Side-chain replacements in a minibinder for a Flavobacterium PrcB family protein

The target, a protease complex subunit of the PrcB family: MKKIVLICSFLFLLMGCSSDESSEFNESAVQYSLIAQNDFSVSTTESFIESKLVIKDIKSWTTFLATINGQSQLTATFTETEIDFTKYQIIAVFDEIRHYGGYSVDITRIVENGNKIVIQVEHLKKGNIATVVTHPFHIIKMPRSNKKVIFKEIKT

The starting binder, 91 residues long: MTEEERLAERLWAKADALLPQMSPEDRGKAAFGFVVMLNLPENADELTRRHIERFLREAEKLPEGDVVREFYEFLAELLREKKELYRRRAQ

The two are predicted to dock like this:
């Protein structure tokens, strides 16, 4: 600690850009709200694979909505589709395609520290015996941030 | 002027040229690859690699000259450029 503080006290402006070590110690929880979470059938030729997306502008969001609607009318179930990207950003996680129902992918916690946003991702529902092809997803809205976003998978 | 803006401009231009030539089903699938290209976070190296492989695998299923093949090959190329850009910045 003192060695790090030693180099950053006065020159902190110059050294602060590279200090991603001590600020991580000071984490705080970030509030977020649900847009949608479900498992949906994709087309049988669907080439979707596991994805973790950070959407920060209206053009990307509009394209995303059109893409999802063009395949399944999925956005009819979203809590909201008009997003103020001056205040918010969207986190969307898509699991791999599953051959049974009852799976989930879950954003369970978002934390912020001095240089990062950490999105905690879990798979809380482990499937059932319904033989349907599904694609679990979880989409949330959180406050906009210029910090780097890291996704952290947690096995349970 | 930024490199990300140049990549996005190239992507939008290619999408505008090719997506209208596709069937509705093919357009929907290709558009998801487009969304992935725009929105993968900087530190997602493994996912980026998997998507490049997927784009090339999908392209190989299609004959030369196919509009969908051309688009997937372009997405793979552009995603490799984006990955390299972020790699250099991390140095």
């Amino acid at each position: 600690m003192k060695k790090i503080v030693l180099i950053c006290s006065f020159l902190f402006l110059l050294m602060g850009c590279s200090s991603d070590e001590s600020s991580e110690f000071n984490e705080s929880a970030v509030q977020y709200s649900l847009i949608a979470q479900n498992d949906f059938s994709v087309s049988t030729t669907e080439s979707f694979i596991e994805s973790k997306l950070v959407i920060k502008d209206i053009k990307s969001w509009t394209t995303f909505l059109a893409t999802i609607n063009g395949q399944s009318q999925l956005t009819a179930t979203f809590t909201e589709t008009e997003i103020d990207f001056t205040k918010y950003q969207i986190i969307a996680v898509f699991d791999e395609i599953r051959h049974y129902g009852g799976y989930s992918v879950d954003i369970t916690r978002i934390v912020e520290n001095g240089n990062k946003i950490v999105i905690q991702v879990e798979h809380l529902k482990k499937g059932n015996i319904a033989t349907v092809v599904t694609h679990p997803f979880h989409i949330i809205k959180m406050p906009r941030s210029n910090k780097k976003v890291i996704f952290k998978e947690i096995k349970t | 002027m930024t490199e990300e803006e140049r990549l996005a401009e190239r992507l939008w231009a290619k999408a505008d040229a090719l997506l209208p030539q596709m069937s509705p089903e093919d357009r929907g699938k290709a558009a998801f690859g487009f969304v992935v290209m725009l929105n993968l976070p900087e530190n997602a190296d493994e996912l980026t690699r998997r998507h490049i492989e997927r784009f090339l695998r999908e392209a190989e299923k299609l004959p030369e000259g196919d509009v969908v093949r051309e688009f997937y090959e372009f997405l793979a190329e552009l995603l490799r450029e984006k990955k390299e850009l972020y790699r250099r910045r991390a140095q």

The target site comprised a loop (S47 to E50), the strand following it (S51 to I55), a helical face (K59 to T67), and further strand residues F94 and K148 to F151. The binder lay across it using three helices and the loop between the second and third. All structures and effects on binding described here were calculated by a model, not measured. Each variant was compared with the baseline, the best design up to that point.

1. Replacing P with I at position 41 decreased predicted affinity. P41, in the binder's loop, had rested against target F151. The variant could not be placed reliably, so its contacts were unknown. Proline restricts the backbone, and isoleucine may have failed to hold the loop in the same shape.

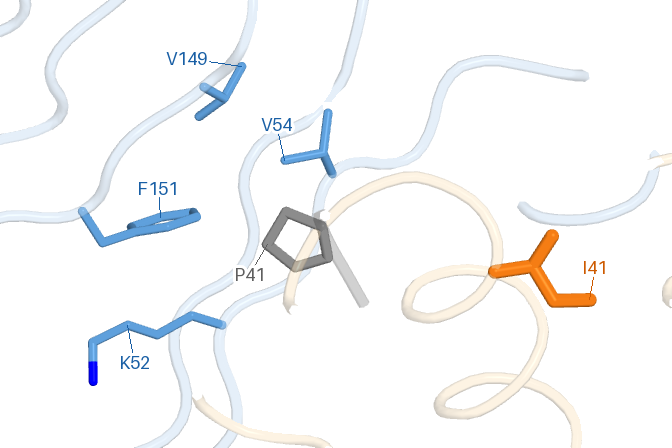
P to I at position 41, overlaid on the earlier pose near target K52, V54, V149 and F151, with the old side chain gray, the new one orange and target residues blue. In every panel, a dashed line is a polar contact in that particular model; the discussion ignores those that don't recur across predictions.

2. The change from F to L at position 32 was disfavored by the calculation. From the binder's second helix, F32 had reached target F48, T67 and F94, and with leucine the model found no convincing arrangement. Leucine is hydrophobic but smaller and lacks a flat ring, so it probably fitted this aromatic patch less well.

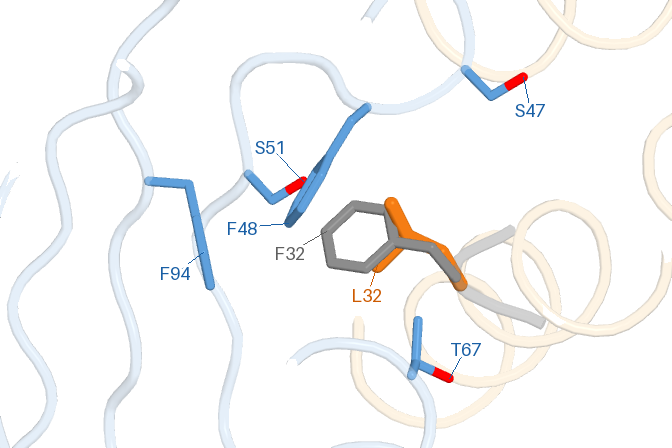
F to L at position 32, with target S47, F48, S51, T67 and F94.

3. With K to Q at position 29, predicted affinity was essentially unchanged. The second-helix lysine had leaned on target T45, whereas glutamine only grazed S47. Neither the positive charge nor the T45 contact appeared to contribute much.

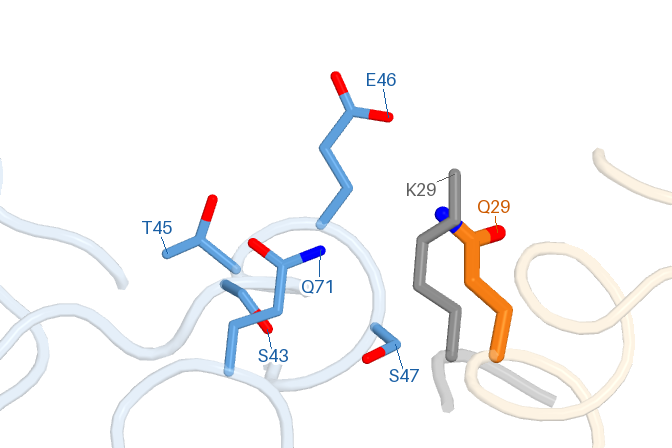
K to Q at position 29, with target S43, T45, E46, S47 and Q71.

4. The variant with L to G at position 40 ranked about level with the baseline. This loop leucine had only brushed target K52 and L53. Glycine stayed marginally in touch with K52, and binder L47 picked up target S51. The leucine side chain seemed dispensable.

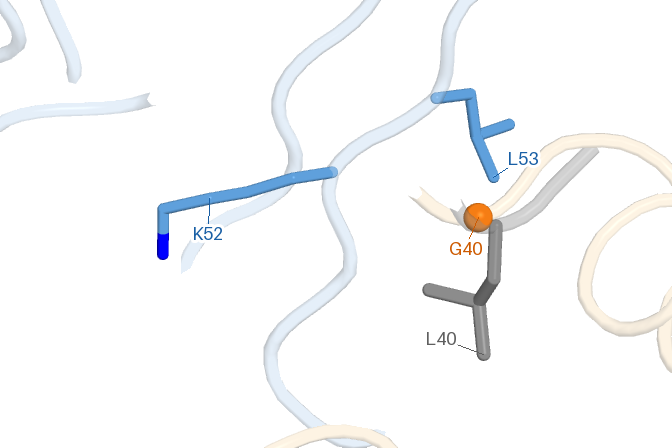
L to G at position 40, beside target K52 and L53.

5. Changing V to Y at position 35 was expected to hurt binding. V35, on the second helix, had nestled against T63 and F64 of the target's helix. No dependable pose emerged with tyrosine, whose large ring may have been too bulky for a space that suited valine.

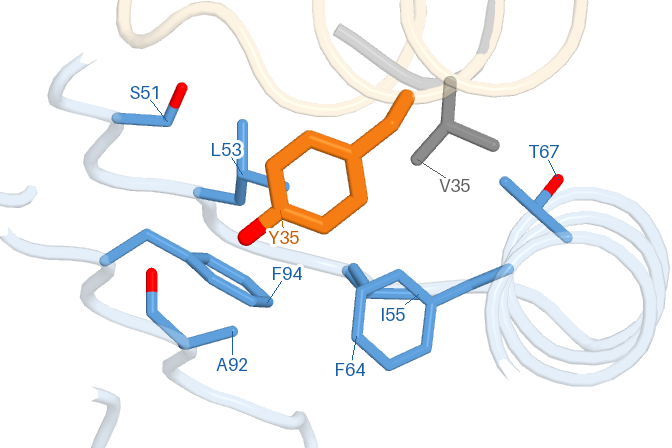
V to Y at position 35, overlaid on the earlier pose, with target S51, L53, I55, F64, T67, A92 and F94.

6. The replacement of F with Y at position 32 ranked lower. As with leucine, the binding geometry became uncertain. Tyrosine keeps the ring that had met target F48, T67 and F94, but adds a hydroxyl that needs room and a polar partner. Together, the two variants suggested that this patch preferred phenylalanine's particular shape and nonpolar character.

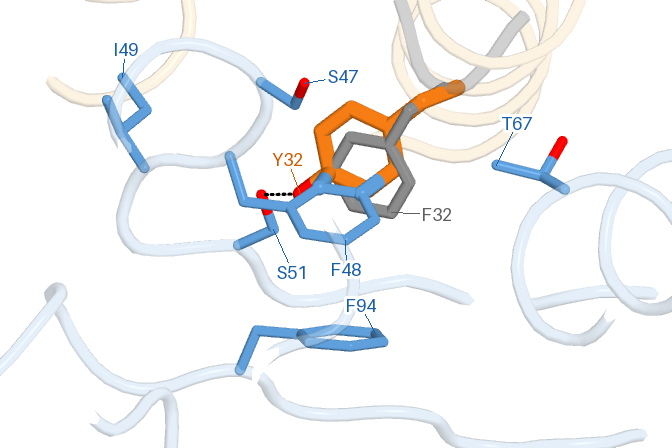
F to Y at position 32, with target S47, F48, I49, S51, T67 and F94.

7. With G to Y at position 33, predicted affinity increased greatly. The second-helix glycine had made no stable contact. Tyrosine lay against target S47 and I49 and hydrogen-bonded to the S47 backbone, apparently filling unused space beside the target's loop.

Elsewhere, binder W12 gained target T63, V35 gained S60, and D16 formed a salt bridge with K59. Binder F34 lost T63, and H51 lost its hydrogen bond to target S51. The benefit may therefore have included a resettling of the whole interface. This variant became the baseline.

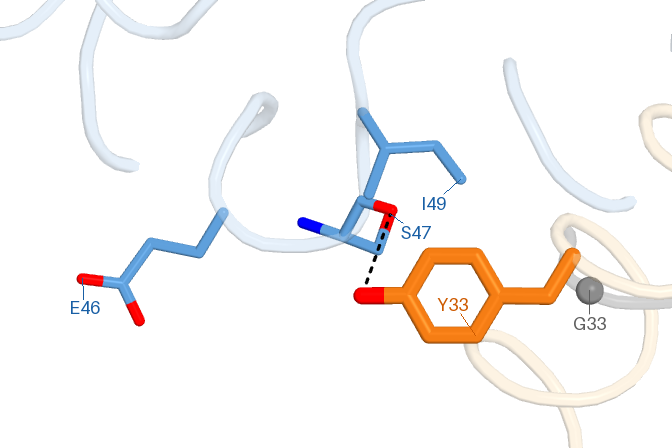
G to Y at position 33, beside target E46, S47 and I49.

8. Replacing W with F at position 12 was expected to reduce affinity sharply. From the first helix, tryptophan had spanned target K59 and T63, while phenylalanine reached only K59. Binder F34 and V35 gained target T63 and T67, respectively, but the D16 salt bridge disappeared, as did the contacts of binder V35 and N39 with target S60. The larger ring system probably helped seat the binder against this helix.

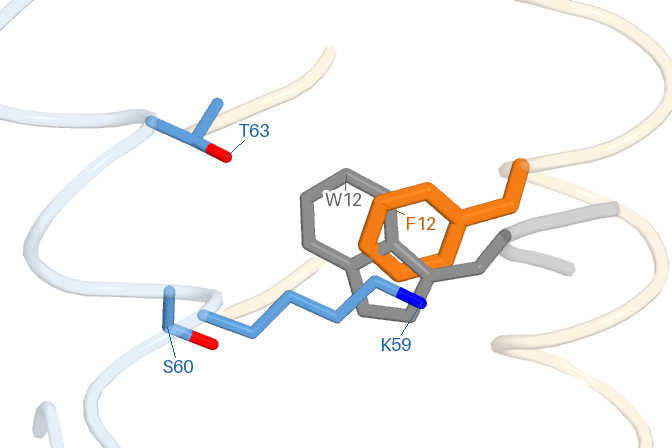
W to F at position 12, with target K59, S60 and T63.

9. The calculation strongly disfavored M to R at position 37. The second-helix methionine had only skimmed target I49, and arginine skimmed I49 and S51, while binder P41 lost target K52. These small shifts did not explain so large an effect. Possibly the charged side chain disturbed the binder's own packing.

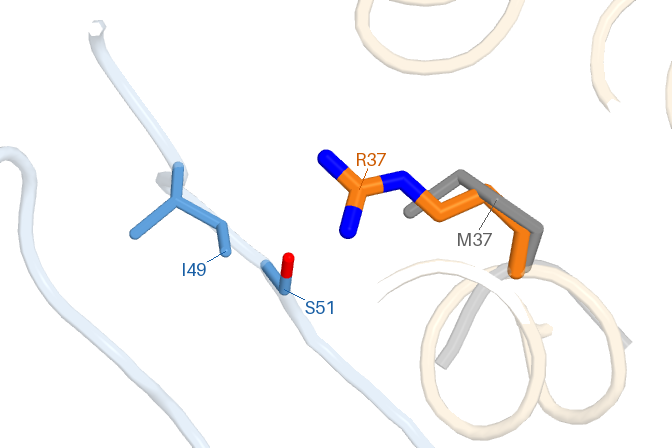
M to R at position 37, near target I49 and S51.

10. Exchanging R for K at position 50 made little difference to predicted affinity. Both residues formed a salt bridge from the binder's third helix to target E50, so either positive side chain appeared adequate.

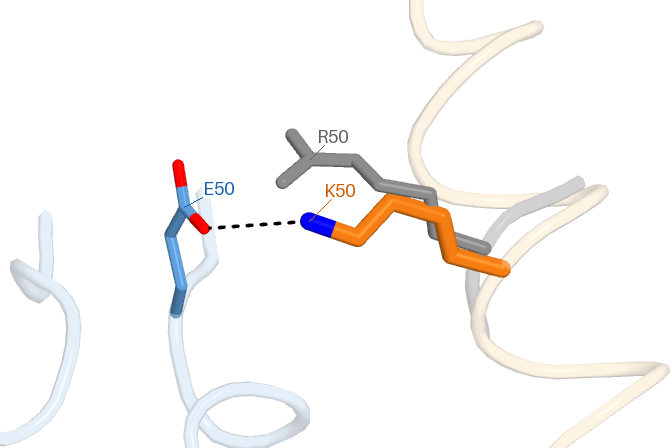
R to K at position 50, facing target E50.

11. The change from L to Q at position 40 was expected to enhance affinity. In the binder's loop, leucine had been grazing target K52, and glutamine made similarly faint contact with K52 and L53. Nearby, binder E42 gained a salt bridge to target K148. Since glycine had been neutral here, albeit on an earlier baseline, glutamine may have helped indirectly by adjusting the loop, though the contacts left the cause unsettled. Q40 joined Y33 in the new baseline.

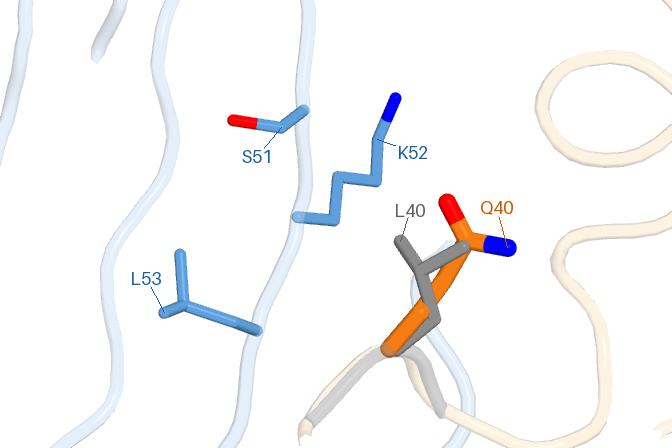
L to Q at position 40, with target S51, K52 and L53.

12. Predicted affinity decreased with L to R at position 47. The third-helix leucine had lain against target E50 and K52. Arginine gave up K52 and formed a salt bridge with E50, while binder R50 lost its own bridge to that residue and H51 lost its hydrogen bond to the E50 backbone.

Binder V35 also left target S60, although F32 gained I68 and V36 gained S51 and L53. The new charge seemed to compete for a partner that was already taken.

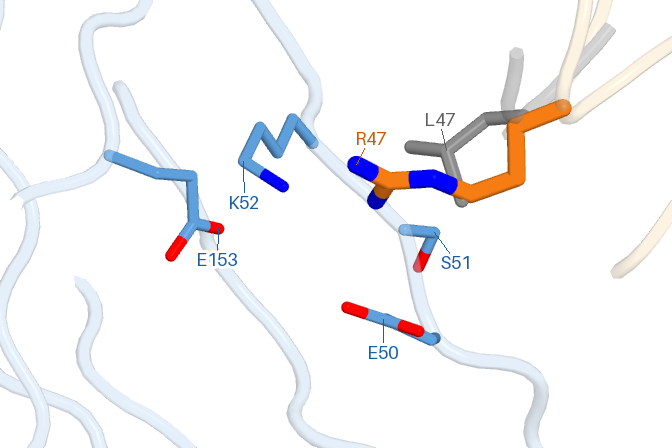
L to R at position 47, with target E50, S51, K52 and E153.

13. The calculation was largely indifferent to E to N at position 42. The loop glutamate had touched target K148 and paired with its charge, whereas asparagine made no lasting contact. Binder P41 lost target K52, but N43 hydrogen-bonded to the target's V149 backbone and Y86 to K148. Either these bonds compensated or the salt bridge had mattered little.

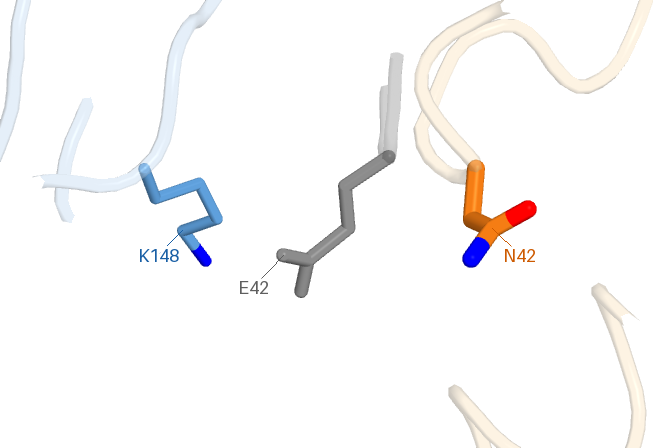
E to N at position 42, near target K148.

14. Changing G to S at position 28 left the ranking about the same. Both residues, on the second helix, scarcely reached target T67. Binder K29 gained a salt bridge to target E46 without evident benefit, consistent with its minor role in variant 3.

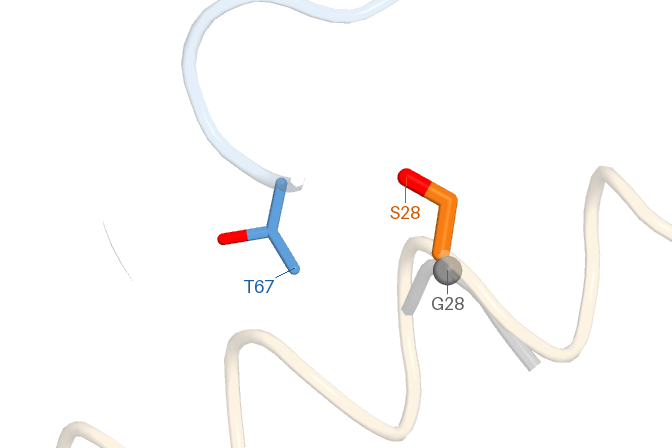
G to S at position 28, near target T67.

15. The variant with N to I at position 39 ranked far lower. On the second helix, asparagine had contacted target L53 and I55, hydrogen-bonded to S60, and made a backbone-to-backbone hydrogen bond with V54. Isoleucine kept the hydrophobic contacts but neither bond.

Binder D16, F32 and V35 also lost target K59, F64 and S60, respectively, while F34 regained T63. Isoleucine cannot hydrogen-bond through its side chain, and its branched shape may have pushed the backbone away from the target's strand.

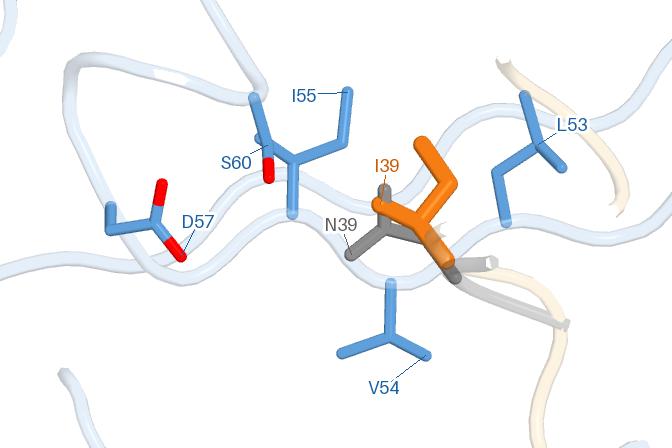
N to I at position 39, with target L53, V54, I55, D57 and S60.

The best design overall was variant 11, carrying G to Y at position 33 and L to Q at position 40. It ranked far above the start, and its interface was modelled with confidence.

Its sequence: MTEEERLAERLWAKADALLPQMSPEDRGKAAFYFVVMLNQPENADELTRRHIERFLREAEKLPEGDVVREFYEFLAELLREKKELYRRRAQ

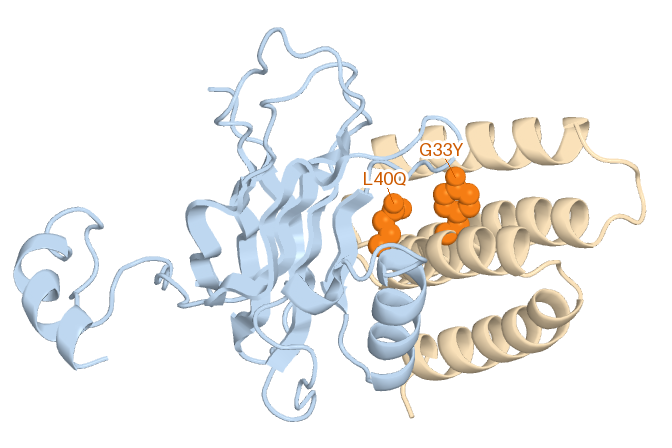
The final complex, with the target pale blue, the binder pale orange and the side chains that differ from the start as orange spheres.

The predictions favored a binder with aromatic side chains matched to separate parts of the target: W12 across target K59 and T63, F32 against F48, F64, T67 and F94, and Y33 against I49. Tyrosine's hydrogen bond to target S47 was not evident in the final model, leaving packing as its more consistent role. Between these patches, the calculations preferred a compact V35 against the target's helix and a polar N39 bonded to target V54 and S60.

They also favored keeping binder P41, M37 and L47, with Q40 in the loop and, apparently, a single positive partner for target E50, either R or K at position 50. Positions 28, 29 and 42 tolerated the replacements tried. The changes to avoid, by these predictions, were smaller side chains at 12 or 32, tyrosine at 32 or 35, arginine at 37 or 47, and isoleucine at 39 or 41.